Tuning a helical minibinder against a DUF2190 protein

Our target is a bacterial DUF2190 domain-containing protein. The site is a surface of strands and loops, where hydrophobic side chains lie among exposed backbone and a few charged groups.

The target sequence is: MSVSNHILTTTYTAAGTIDQYRIVKFGSSDNTVIEAIAATDRLVGVAYIPGVSGTQKVSGDRLEVVLSGVAELKAGGTITRGDLVTSDANGQAVVAAPGAGVNNQAIGKALVSALSGDVFPVLLAPQQIQGAA

Our starting binder, 66 residues long, is: SLSVEQALEQQEAKLQVIEAELQRLQAEGGGEDTLAQWYMLLDKRQAVNQEFMREFNAAEAREAAS

Co-folded model of the target and the binder:
Amino acid sequence: MSVSNHILTTTYTAAGTIDQYRIVKFGSSDNTVIEAIAATDRLVGVAYIPGVSGTQKVSGDRLEVVLSGVAELKAGGTITRGDLVTSDANGQAVVAAPGAGVNNQAIGKALVSALSGDVFPVLLAPQQIQGAA
Amino acid sequence: SLSVEQALEQQEAKLQVIEAELQRLQAEGGGEDTLAQWYMLLDKRQAVNQEFMREFNAAEAREAAS
Repeated sequence: MSVSNHILTTTYTAAGTIDQYRIVKFGSSDNTVIEAIAATDRLVGVAYIPGVSGTQKVSGDRLEVVLSGVAELKAGGTITRGDLVTSDANGQAVVAAPGAGVNNQAIGKALVSALSGDVFPVLLAPQQIQGAA
Repeated sequence: SLSVEQALEQQEAKLQVIEAELQRLQAEGGGEDTLAQWYMLLDKRQAVNQEFMREFNAAEAREAAS
């Protein structure tokens, strides 16, 4: 139901190049974000860059970031429906598979299966997870 | 135990409180340590989302078993 998928978006300033459908973290300055580059980054949300042209923001640009709800992410690898996902080195979603006792920062749960390069829906629930073994 | 819908509603209600605090920081600034305050709100969000995911997964498991 559309009512059960309330989406919070907030505007930030890009602190670097940010492509659409990428996971973002806070930048070094107040109210800035940049693409996440690791599964250990403290994740803010997902970049939302609407429009047919201009799928990228650059340093100094304003962009919307989805903080909660369902967001579309670009897959950086094979995802199975139900997987918790995290960021790869390019802010793309990959399965969160930390080693035993290792912490990762998951952005949410995949709502469908996807292949690398696909854009797919994720239920956002940013949280730390620890590897099971 | 919560249904999937009940878990979503509970998460939404708790996140709305946190989201209002985030919006206030955006509008007013957080004073001398805005980023640290933002990270504290992300920690609160983490707790809400960890509980939500536990309830969501439990509800899914019950549905799969039936």

The binder's first helix runs past target H6, L8 and Y12, while its second reaches from target F26 and R42 to K109 and the stretch from L123 to Q128. Every structure and every shift in binding here is computed, and none has been checked by experiment. We compare each variant with the working design, meaning the best so far.

We begin with Q50P in the second helix, where the glutamine rests against target Q127 and hydrogen-bonds to the backbone of Q128. Introduced into the working design, it produces a predicted loss in binding. No reliable pose emerges, but proline cannot donate that bond and probably disturbs the helix.

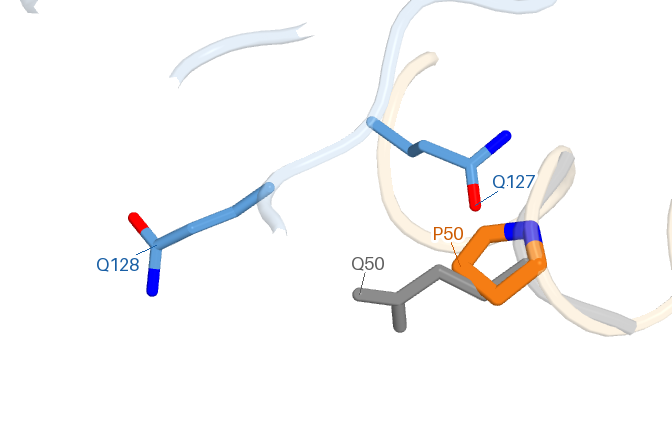
Q50P beside target Q127 and Q128, with the old side chain in gray, the new one in orange and target residues in blue. The close-ups each come from a single predicted structure, whose polar contacts are dashed; the description keeps to bonds found in a majority of the models.

Next we pair Q23Y with Y39W. Binder Q23, in the first helix, grazes target L8, and Y39, in the second, lies against target F26 and R42. This variant is predicted to perform worse than the working design. Its placement is uncertain, and although added bulk may be the trouble, we cannot single out either mutation.

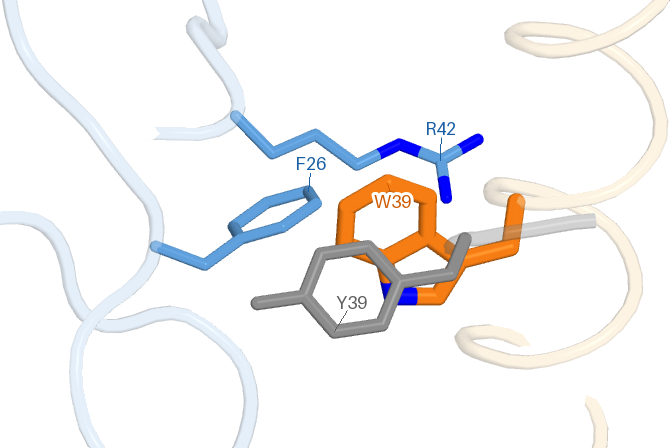
Y39W with target F26 and R42.

N49I and M53Q both sit in the second helix. The asparagine touches target A125 and P126, hydrogen-bonding to the latter's backbone, and the methionine meets target L84 and K109. Predicted affinity after these mutations is reduced. Without a dependable pose, we can only suspect the missing amide, weaker hydrophobic packing, or both.

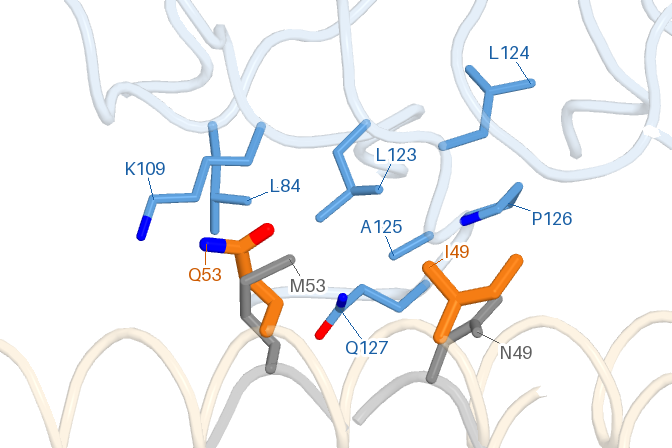
N49I and M53Q overlaid on the earlier pose, near target L84, K109, A125 and P126.

Q50D returns to the glutamine that bonds to the backbone of target Q128. In the modelled complex, it is an affinity-reducing change, with no trustworthy pose. Aspartate, like proline, has no side-chain donor, so both results may reflect the loss of that bond.

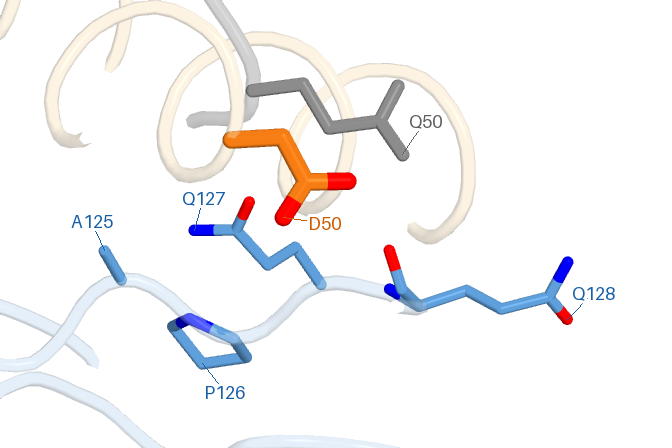
Q50D overlaid on the earlier pose, beside target A125 through Q128.

Now take R45Y with F56W, again in the second helix. The arginine bonds to the backbone of target L43 and V44 and touches P126, while the phenylalanine leans on target K109 and L123. Together the mutations produce a loss in computed binding. The geometry is unresolved, and either new ring could be responsible.

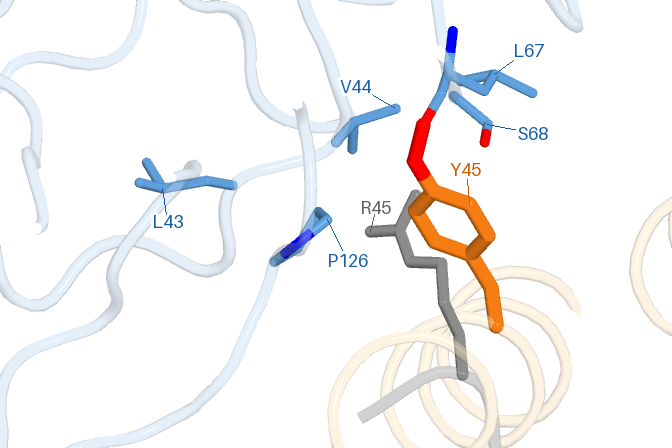
R45Y among target L43, V44 and P126.

E60K reverses the charge of a second-helix glutamate that forms a salt bridge with target K109. This variant is predicted to fare worse than the working design. We have no firm pose, but swapping attraction for repulsion between two lysines is a plausible cause.

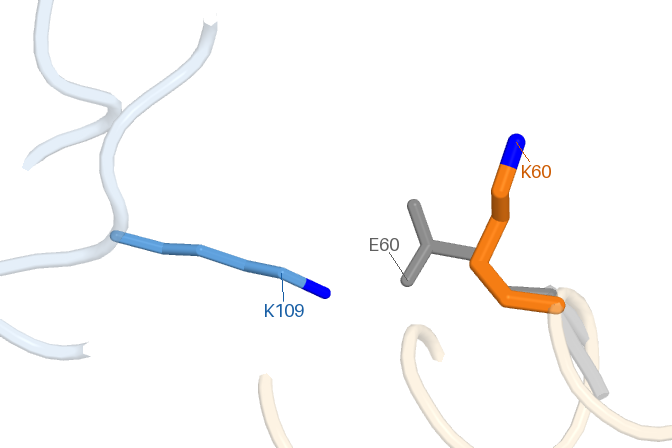
E60K overlaid on the earlier pose, beside target K109.

E19Q and W38M change one residue in each helix. Binder E19 touches target L8 and hydrogen-bonds to S68, and binder W38 covers target Y12 and F26. Predicted affinity is greatly improved, so we carry both mutations forward.

Q19 now bonds to the backbone of target T9 and touches L67, while M38 stays against target F26. Binder E5 and L8 also gain contacts with target H6. A neutral amide may suit the strand's backbone, and flexible methionine may let the helices settle, but we cannot divide the credit.

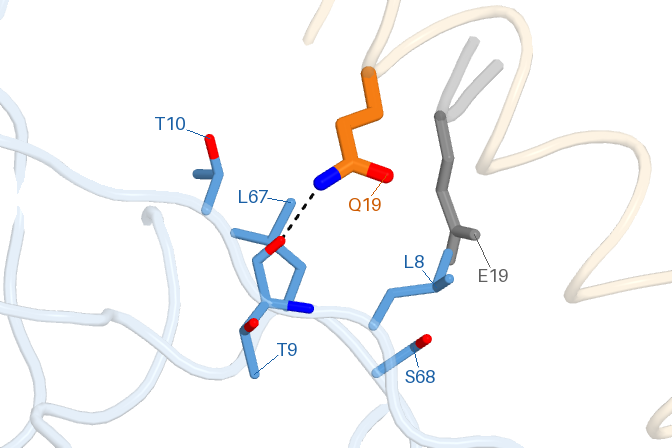
E19Q among target L8, T9, L67 and S68.

Next come L15K and D43I. Binder L15, in the first helix, brushes target L8 and S68, and D43, in the second, forms a salt bridge with target R42. The pair is predicted to reduce affinity sharply, and its pose is unreliable. Isoleucine cannot keep the bridge, though the new lysine may also contribute.

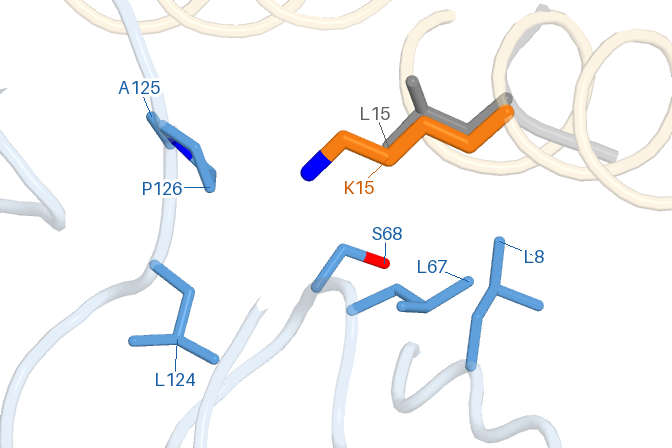
L15K overlaid on the earlier pose, near target L8, L67 and S68.

We now see R45Y alone, replacing the arginine that bonds to the backbone of target L43 and V44. It produces a large loss in predicted binding. Tyrosine lies against target L67 without those bonds, and despite some new contacts nearby, the first helix loses contacts with target M1 and H6. Arginine's reach and donor groups seem hard to replace with a rigid ring.

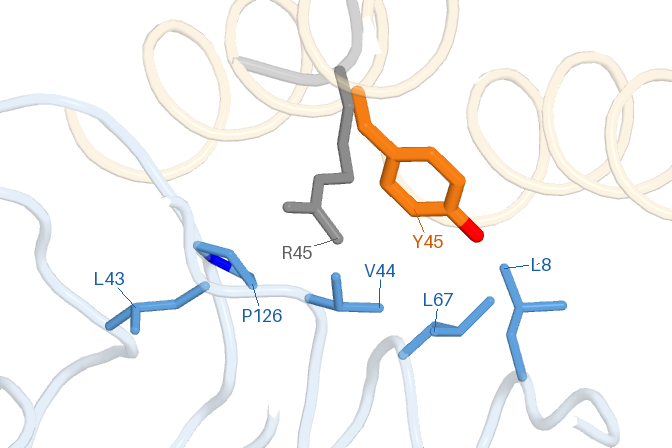
R45Y with target L43, V44, L67 and P126.

E9N alters a first-helix glutamate that only skims target H6. The variant is computed to perform on par with the working design, so we keep E9. Asparagine makes equally light contact, which probably explains the indifference.

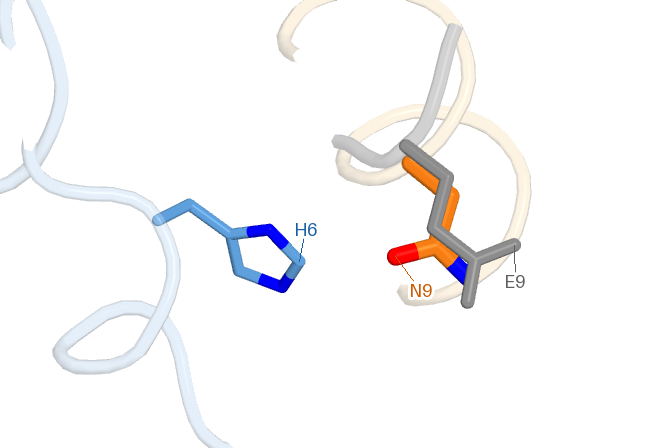
E9N beside target H6.

E12H lies one turn along, where the glutamate hydrogen-bonds to target H6 and rests against both H6 and L8. Predicted affinity is improved, and this becomes the working design. Histidine keeps both neighbors and bonds to the backbone of H6, while binder Q19 gains contact with target L8. The ring may fit this partly hydrophobic patch better than a carboxylate.

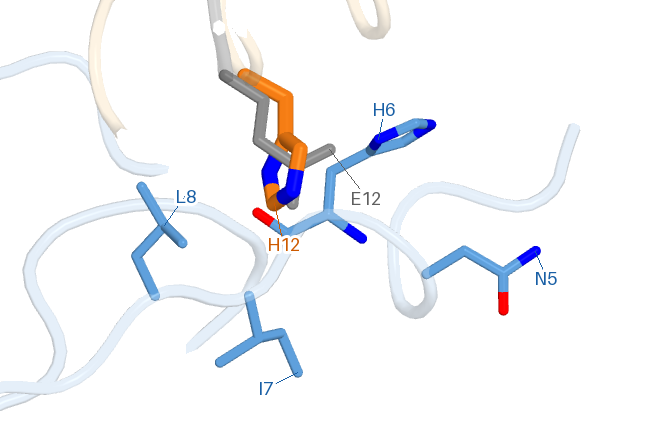
E12H beside target N5 through L8.

L22E, also in the first helix, replaces a leucine that scarcely reaches target Y12, F26 and L67. In the modelled complex it is an affinity-enhancing change, and we keep it. Glutamate lies against target Y12 and hydrogen-bonds to it, likely giving the hydroxyl a partner that leucine could not. Binder M38 and L42 gain contacts too, although binder Q16 and Q19 lose some.

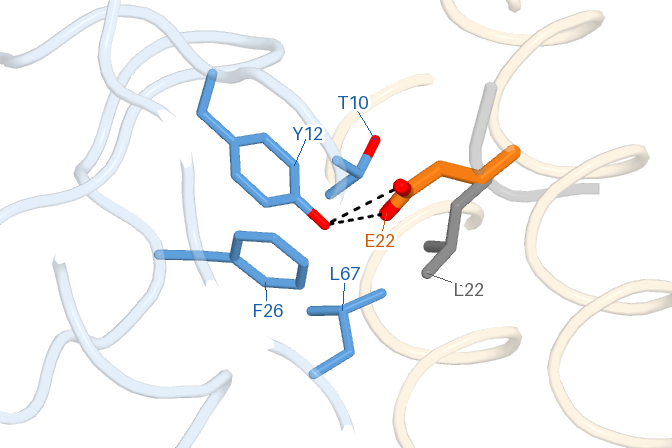
L22E among target T10, Y12, F26 and L67.

E5T, early in the first helix, replaces a glutamate that hydrogen-bonds to target H6. It produces no net change in predicted binding, so E5 stays. Threonine makes no lasting contact, suggesting that this peripheral bond contributes little.

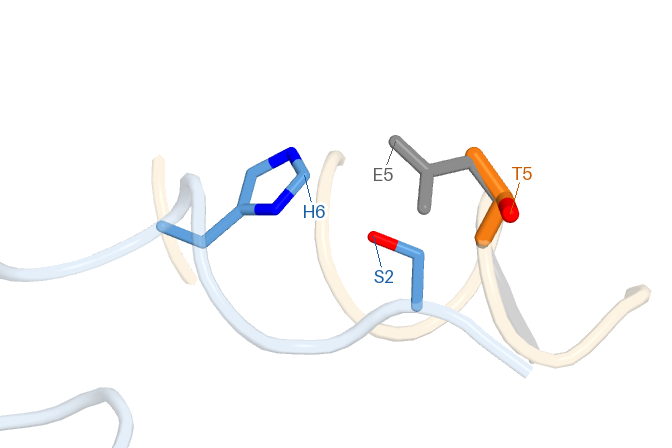
E5T near target S2 and H6.

F56W now comes alone, at a phenylalanine that in the working design touches target M1 and L123. The variant is expected to bind about as well, and we retain F56. Tryptophan keeps L123 but not M1, so an aromatic ring against L123 may be enough. This also suggests that R45Y was the liability in their earlier pairing.

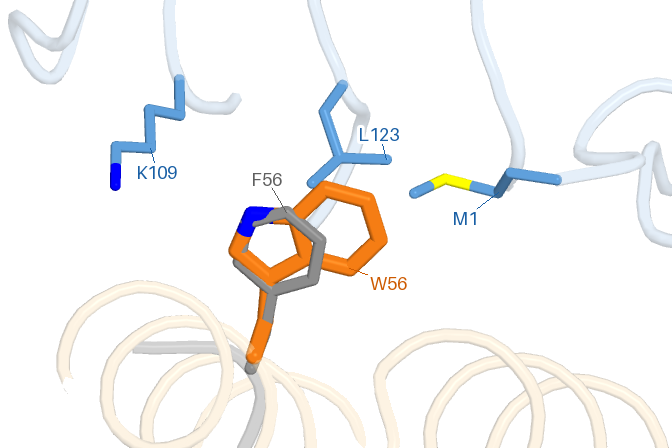
F56W with target M1, K109 and L123.

D43L changes only the aspartate paired with target R42. Predicted affinity is greatly reduced. Leucine hardly reaches R42, and binder R45 loses a hydrogen bond it now makes to target Y12. Together with the variant containing D43I, this points to the salt bridge as an important anchor.

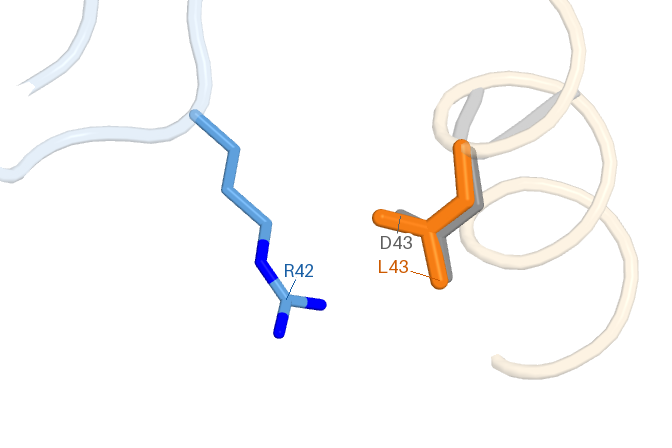
D43L beside target R42.

Q46V replaces a second-helix glutamine that hydrogen-bonds to target Q105 and touches Q127. It is computed to be an affinity-reducing change. Valine keeps Q127 but loses the bond to Q105, and binder R45 again lets go of target Y12. New packing elsewhere apparently does not compensate.

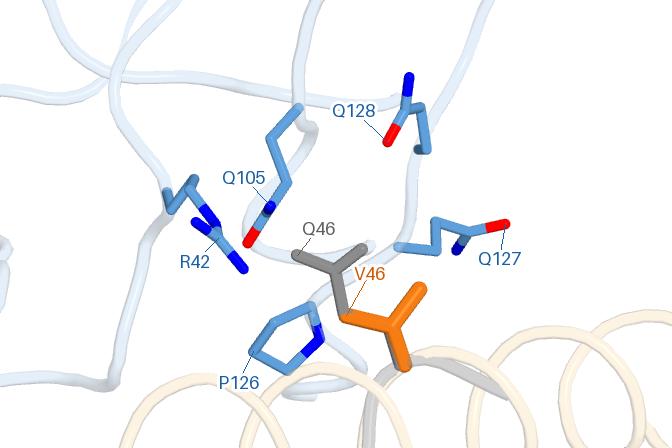
Q46V among target R42, Q105 and Q127.

Our best design carries E12H, E19Q, L22E and W38M. It is predicted to bind far better than the start, with a confidently modelled interface.

Its sequence is: SLSVEQALEQQHAKLQVIQAEEQRLQAEGGGEDTLAQMYMLLDKRQAVNQEFMREFNAAEAREAAS

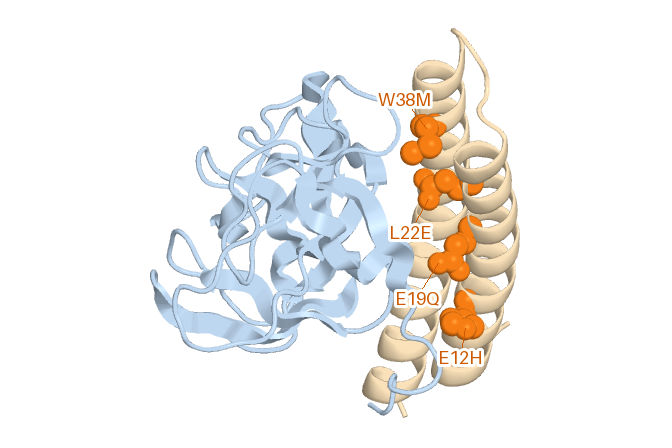
The final complex, with the target pale blue, the binder pale orange and the side chains changed by E12H, E19Q, L22E and W38M as orange spheres.

So what does this target want? On the binder's second helix, the predictions favor polar anchors: aspartate at 43 facing target R42, arginine at 45, amides at 46 and 50 for target Q105 and the backbone of Q128, and glutamate at 60 facing target K109. Either phenylalanine or tryptophan serves at 56. Binder Y39, N49 and M53 look worth keeping, though they were changed only in paired mutations.

On the first helix, they favor histidine at 12 against target H6 and L8, and glutamate at 22 for target Y12. Glutamine at 19 is favored together with methionine at 38 on the second helix, while positions 5 and 9 tolerate the changes tried. The things to avoid are hydrophobic or aromatic replacements for the polar anchors, proline or aspartate at 50, and a positive charge opposite target K109.